# A minibinder against an ABM domain-containing protein

The target is an ABM domain-containing protein from Pseudomonadota.

Target sequence: MWAVTRSIKFQNKLAKEAIINALKSRSKDMFQDGDMIIRAFTNVTENSIEIFHLFKNKEYVNKQRAGWTNQFWQDIREMGGTVSFTEGECEVEYSPRIDLKDFSKIE

Starting binder: SVTPEEEQQLLKRYDELTKKAKAVKLTKEDRAEFETIAIYLAGQGALPGFDHDKFVKLAKKNQ

In silico complex, binder last:
């Protein structure tokens, strides 16, 4: 599995909300393609967020992010924000007390 | 999220920045404000027919 963690600082709360909404508007496509397994948003401060993405493998990440992701991260920078990220191969462990069916989509 | 009153203020400011961008090069601060408001309002459905590519061209027109 391949993980991408993005650390984002926004100039203001409105910019943070705008970008989170834009990211969430594409969630269906990212999950339906079957290459995004988990996305977690950590509210680090009022004006910053950390986003964890888990993908099936690096090939899916490279395929989907080539060319198009520049616009998205560039929008954040043009709003006066900063974006940094780390990525790598990810080994995942689960609690034996968790039934993964309980994390199914909730309507 | 914003109240209906705050949304109306954002719509007014969006219209002001649109006119300004057509007339002059926006400052870095005005362009950041313009993009923030545009993406927020578009995400709320408050800008019918919003086109991101056309918006970027407008925001940078006199660069």

Nothing here has been tested at the bench, so the structures and all changes in binding are computed predictions.

## The binder's N-terminus and helix 2

The first mutant, p.Val2Ala, shortens a residue in the binder's N-terminal loop that only grazes target Leu14. Predicted binding is reduced relative to the starting design, which remains the reference. The mutant cannot be placed reliably on the target, and so marginal a contact does little to explain the loss.

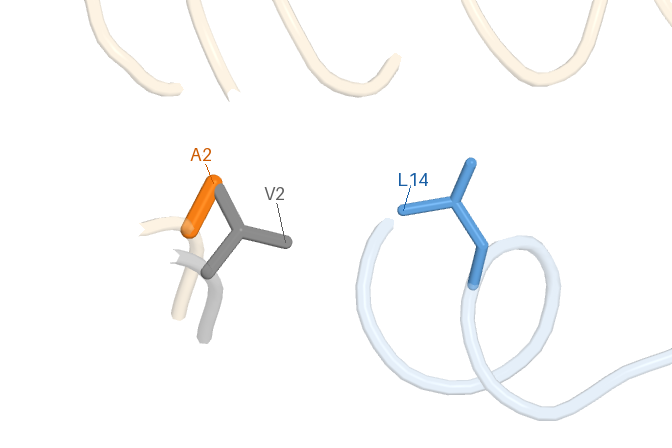
The p.Val2Ala edit near target Leu14, with the old side chain in gray, the new one in orange and target residues in blue. Here and below, any dashes link polar atoms that lie close in one sampled model; a bond that most other predictions lack is treated as absent in the text.

Binder Thr36, in helix 2, rests against target Leu14 and Ala15. Replacing it through p.Thr36Asp is predicted to diminish binding sharply. No dependable binding mode emerges. A carboxylate is probably a poor match for these nonpolar neighbors, which offer nothing to replace the water it would shed.

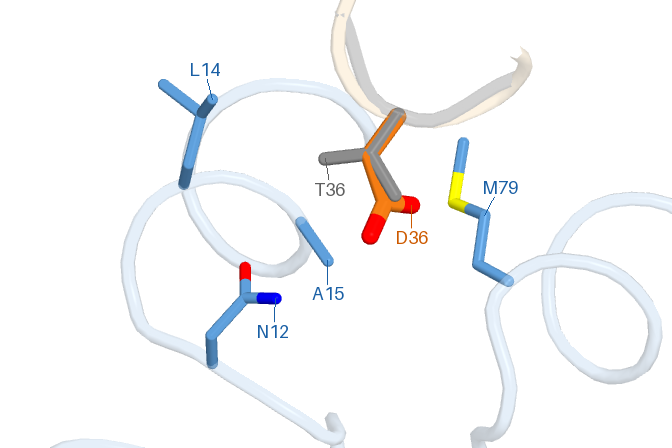
The p.Thr36Asp mutant laid onto the reference pose, with target Asn12, Leu14, Ala15 and Met79.

The next mutant combines p.Thr36Ser with p.Ile39Val, the latter at a helix 2 residue that lies against target Ala18, Asp75 and Met79. Together they are predicted to be very harmful, and the arrangement of the complex becomes uncertain. Each edit removes one carbon, so loosened packing is a plausible cause, though the blame cannot be divided between them.

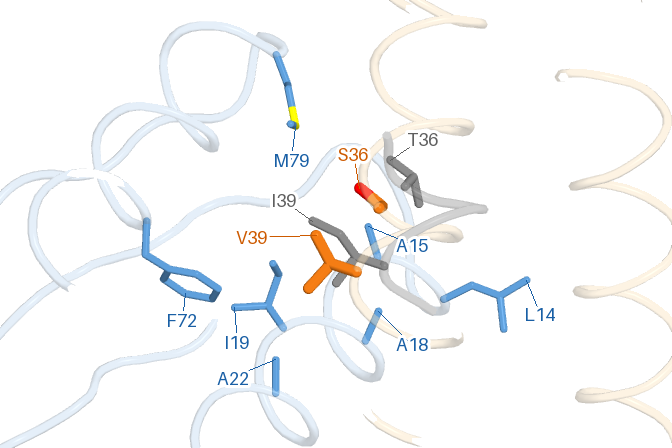
The p.Ile39Val and p.Thr36Ser edits among target Leu14, Ala15, Ala18, Ile19, Ala22, Phe72 and Met79.

With p.Ile39Tyr, a phenol ring replaces the binder's branched side chain beside target Ala18, Asp75 and Met79. Predicted binding is reduced. There is no trustworthy pose to inspect, but a rigid ring with a polar tip may fit poorly where isoleucine sits.

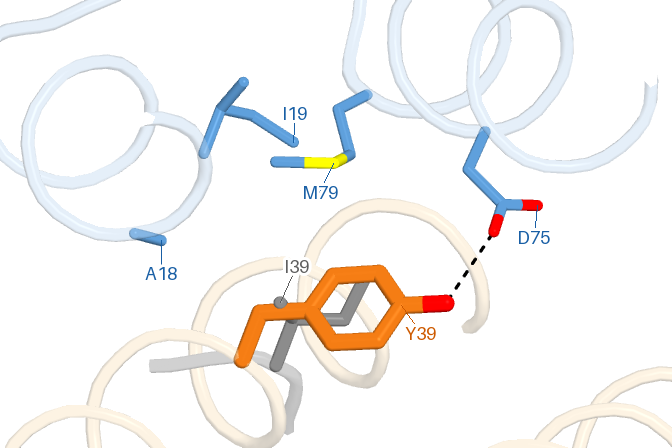
The p.Ile39Tyr edit beside target Ala18, Ile19, Asp75 and Met79.

The edit p.Thr36Lys puts a long, positive side chain where threonine meets target Leu14 and Ala15. It is predicted to diminish binding greatly, and again the binder finds no well-defined position. With both charges faring badly here, the likeliest reading is that the site suits a compact, uncharged residue.

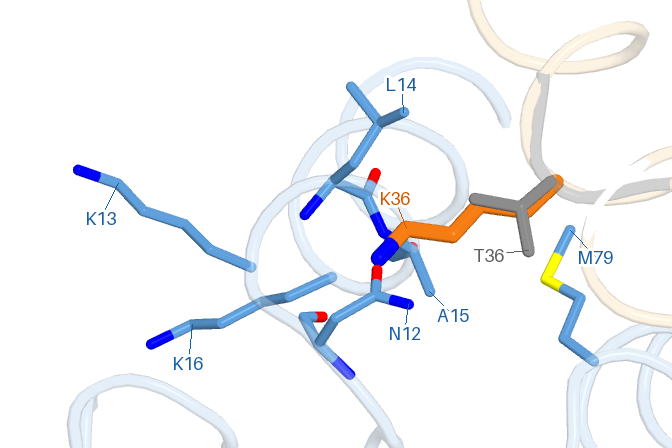
The p.Thr36Lys mutant overlaid on the reference pose, with target Asn12, Lys13, Leu14, Ala15, Lys16 and Met79.

## Positions 53, 37 and 39 of the binder

In helix 3, p.Asp53Lys reverses the charge of a binder residue that makes no lasting contact with the target. Predicted binding is greatly reduced, and the docking becomes unreliable. The contacts do not account for this. Aspartate near the start of a helix often stabilizes it, so an effect on the binder's own fold is conceivable.

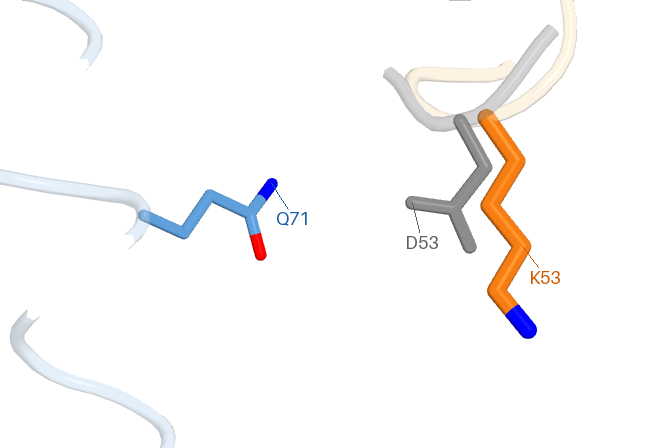
The p.Asp53Lys mutant superposed on the reference pose, with target Gln71.

Back in helix 2, p.Ile37Leu is paired with p.Ile39Phe. Binder Ile37 just brushes target Leu14, while Ile39 contacts Ala18, Asp75 and Met79. The pair is predicted to be harmful. Leu37 still only brushes Leu14. Phe39 keeps Asp75 and Met79 but trades Ala18 for Ile19, Ala22 and Phe72, and binder Leu10 loses its contact with target Leu14. The ring may reach new partners at the cost of shifting the binder, which would agree with the tyrosine result, although the edit at 37 could also contribute.

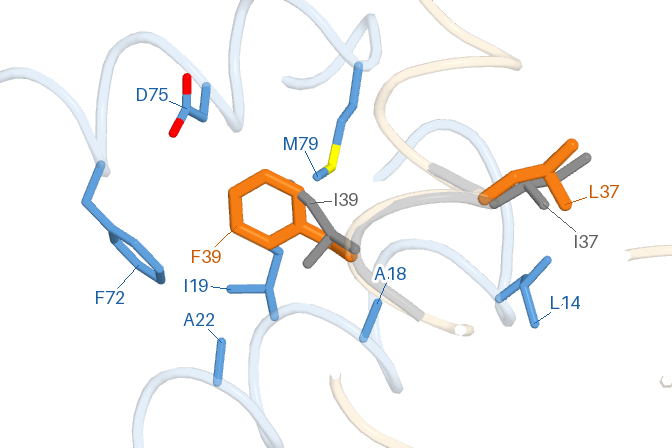
The p.Ile39Phe and p.Ile37Leu edits with target Leu14, Ala18, Ile19, Ala22, Phe72, Asp75 and Met79.

## Around target Asp75 and Glu78

Binder Lys60, in helix 3, makes only glancing contact with target Glu78, and p.Lys60Arg keeps its charge while changing its shape. Predicted binding is improved, and this mutant becomes the reference. Arg60 forms a salt bridge with target Asp75 and lies along Glu78. Binder His52, already hydrogen-bonded to Asp75, now also presses against it. Arginine's longer reach and broad guanidinium group probably engage this acidic patch better than lysine's amine can.

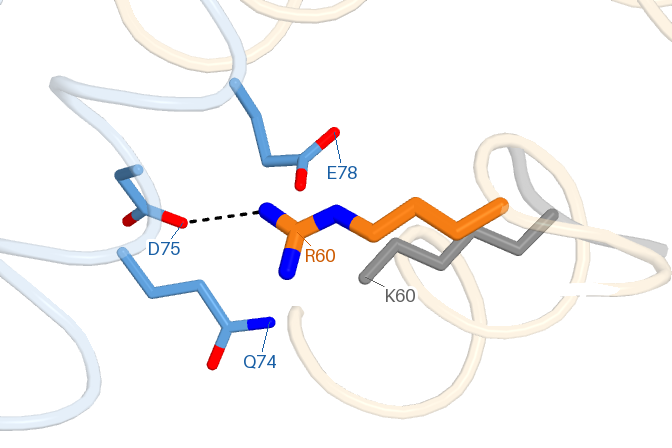
The p.Lys60Arg edit facing target Gln74, Asp75 and Glu78.

Next, p.Arg60Gly removes the side chain that pairs with target Asp75 and leans on Glu78. This is predicted to be very harmful. The complex is no longer well defined. Glycine offers neither charge nor contact surface, and it may also loosen the end of helix 3.

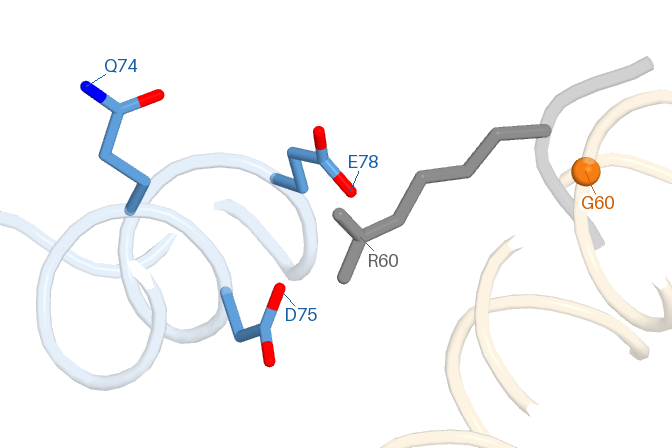
The p.Arg60Gly edit with target Gln74, Asp75 and Glu78.

Another mutant joins p.Ser1His to p.Glu35Gly. Binder Ser1 makes a backbone hydrogen bond to target Glu17. Binder Glu35, in helix 2, contacts target Glu78 and Met79, with its negative charge close to both Asp75 and Glu78. The combination is predicted to diminish binding severely, leaving no credible pose. Glycine would relieve the charge repulsion, but it also gives up the packing and tends to destabilize helices. That may be the cause, though the histidine cannot be ruled out.

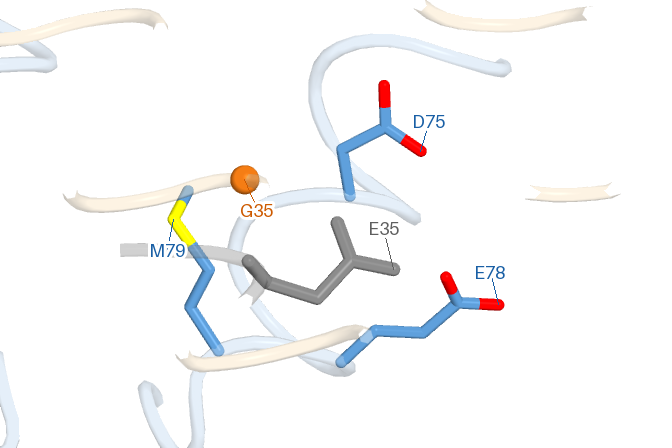
The p.Glu35Gly edit beside target Asp75, Glu78 and Met79.

Binder Lys61 sits in the C-terminal loop and has no steady partner on the target. With p.Lys61Ala, predicted binding is essentially unchanged, and the edit is not carried forward. Ala61 stays clear of the target too, which suggests that a positive charge in this region matters only if it reaches the acidic residues.

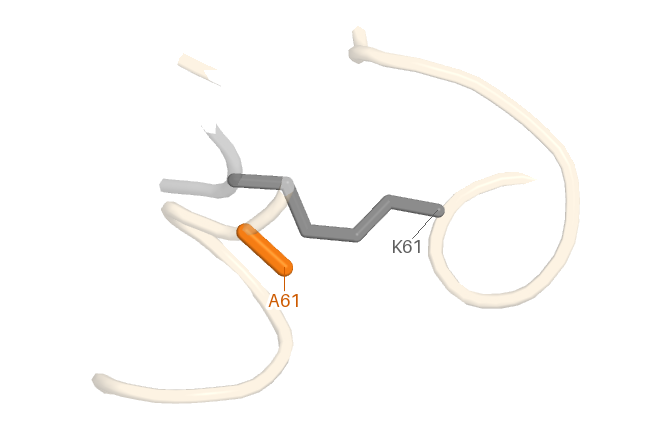
The p.Lys61Ala edit, with no target residue near enough to be drawn.

The edit p.Arg60Ile substitutes a branched hydrocarbon for the binder arginine that engages target Asp75 and Glu78. Predicted binding is much reduced, and the binder's placement is doubtful. Nonpolar bulk does not seem to stand in for the charge. The order at this position, arginine above lysine and both well above glycine or isoleucine, points to a need for a long, basic side chain.

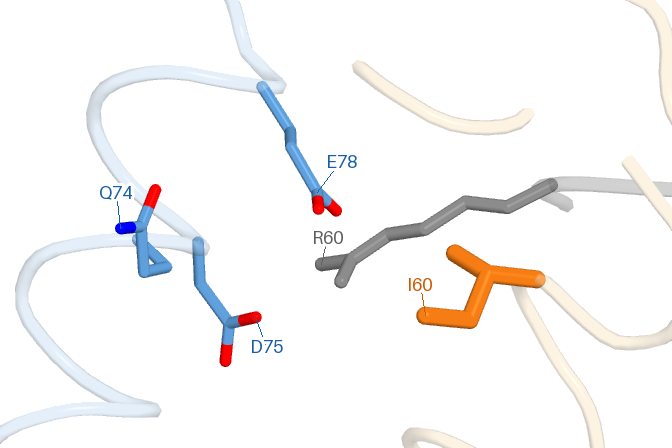
The p.Arg60Ile edit opposite target Gln74, Asp75 and Glu78.

In the reference, binder Arg31 of helix 2 forms a salt bridge with target Glu78. Exchanging it through p.Arg31Ile is predicted to be highly harmful. No settled pose results. Isoleucine cannot pair with a carboxylate, and the loss probably also leaves the repulsion between binder Glu35 and the acidic patch less well offset.

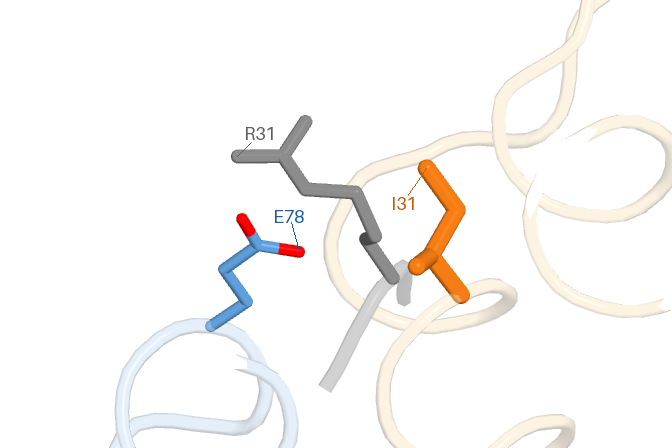
The p.Arg31Ile edit near target Glu78.

## Beside target Met79 and Glu17

One mutant carries both p.Glu35Val and p.Phe50Tyr. Binder Glu35 touches target Glu78 and Met79 while crowding the acidic patch with like charge, and Phe50, in a binder loop, has no consistent target contact. The pair is predicted to boost binding, and both edits enter the reference.

Val35 keeps the contacts with Glu78 and Met79 without the repulsion, and Tyr50 stays off the target. The gain comes despite some losses: binder Ile39 leaves target Met79, His52 leaves Gln71, and Arg60 gives up its salt bridge to Asp75. Removing the negative charge while keeping a side chain to pack is the more obvious explanation, but neither edit is tried alone.

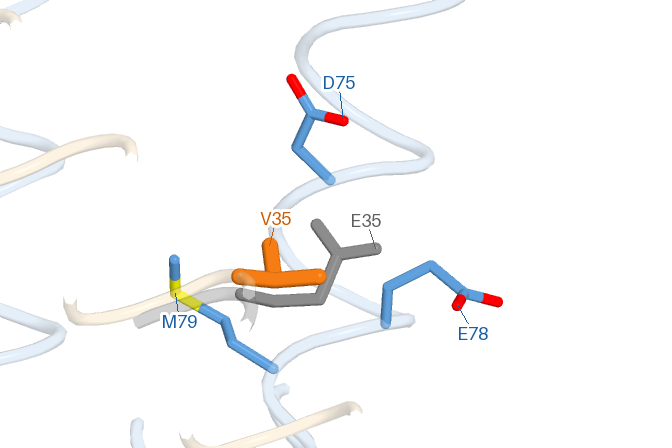
The p.Glu35Val edit with target Asp75, Glu78 and Met79.

Then p.Val35Phe enlarges the binder residue lying against target Glu78 and Met79. Predicted binding is improved, making this mutant the reference. Phe35 has the same partners as valine, and binder Ile39 regains its contact with Met79. The ring likely covers more of the methionine and of the glutamate's aliphatic stem, and phenylalanine is also somewhat more comfortable in a helix than valine.

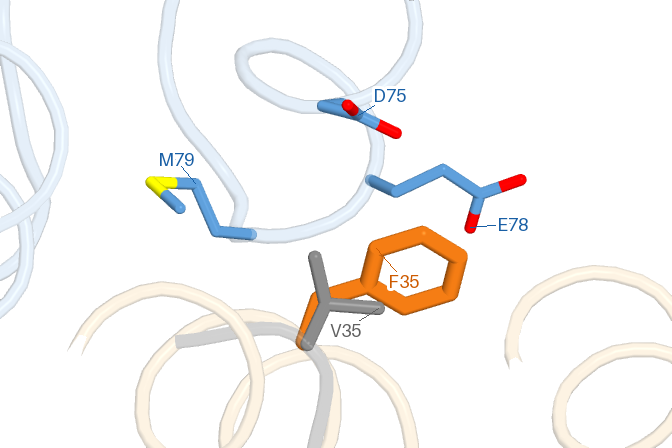
The p.Val35Phe edit next to target Asp75, Glu78 and Met79.

The edits p.Ser1Ile and p.Tyr40Trp both concern target Glu17. Binder Ser1 hydrogen-bonds to it through the backbone, and Tyr40, in helix 2, lies across Leu14, Glu17 and Ala18. Together they are predicted to diminish binding, so neither is kept. Trp40 retains tyrosine's partners and adds a hydrogen bond to Glu17. Ile1 touches Glu17 but loses the backbone bond, and binder His52 no longer presses against target Asp75. The new hydrogen bond apparently does not make up for these changes, though either edit could be responsible.

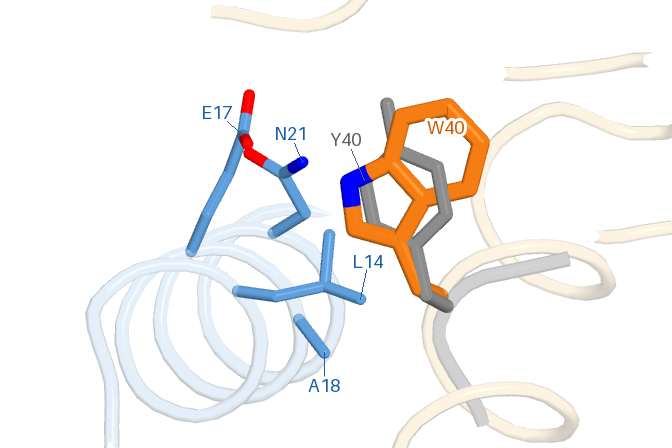
The p.Tyr40Trp edit with target Leu14, Glu17, Ala18 and Asn21.

## What this target wants from a binder

The best design overall is the Phe35 mutant, which differs from the start by p.Glu35Phe, p.Phe50Tyr and p.Lys60Arg. Its predicted binding is greatly improved over the starting design, and its interface is modelled with confidence. In this complex, binder Arg60 forms its salt bridge with target Glu78.

Final binder: SVTPEEEQQLLKRYDELTKKAKAVKLTKEDRAEFFTIAIYLAGQGALPGYDHDKFVKLARKNQ

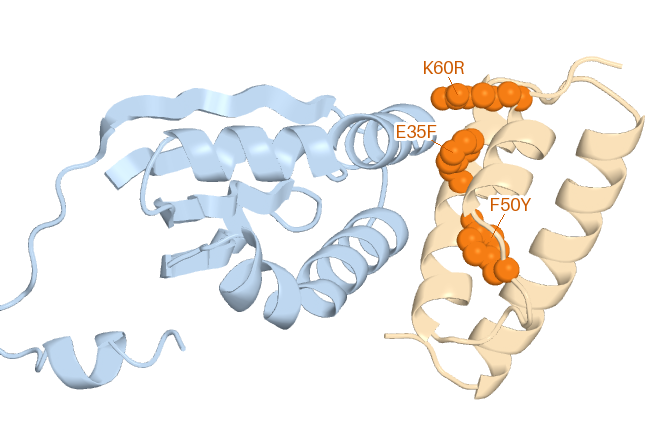
The whole final complex, with the target in pale blue, the binder in pale orange and the side chains that differ from the start as orange spheres.

The predictions favor a binder whose helix 2 lays uncharged side chains across target Leu14, Ala15, Ala18 and Met79. Binder position 36 does best with compact threonine and position 39 with isoleucine, while position 35 benefits from a large hydrophobic residue such as phenylalanine. Binder Ala32 and Tyr40 complete this face, with Leu10 meeting target Leu14 and Ser1 bonding to Glu17, although none of these is varied alone.

At target Asp75 and Glu78, the predictions favor long, basic side chains that reach the carboxylates: arginine at binder positions 31 and 60, alongside a hydrogen bond from His52 to Asp75.

They argue against either charge at binder position 36, aromatic rings at 39, and uncharged replacements for the two arginines. Shrinking 36 and 39 together also fares badly, and an acid or glycine at 35 is probably best avoided. Finally, little or no contact does not make a residue free to change: binder Lys61 tolerates alanine, but the edits at Val2 and Asp53 both reduce predicted binding.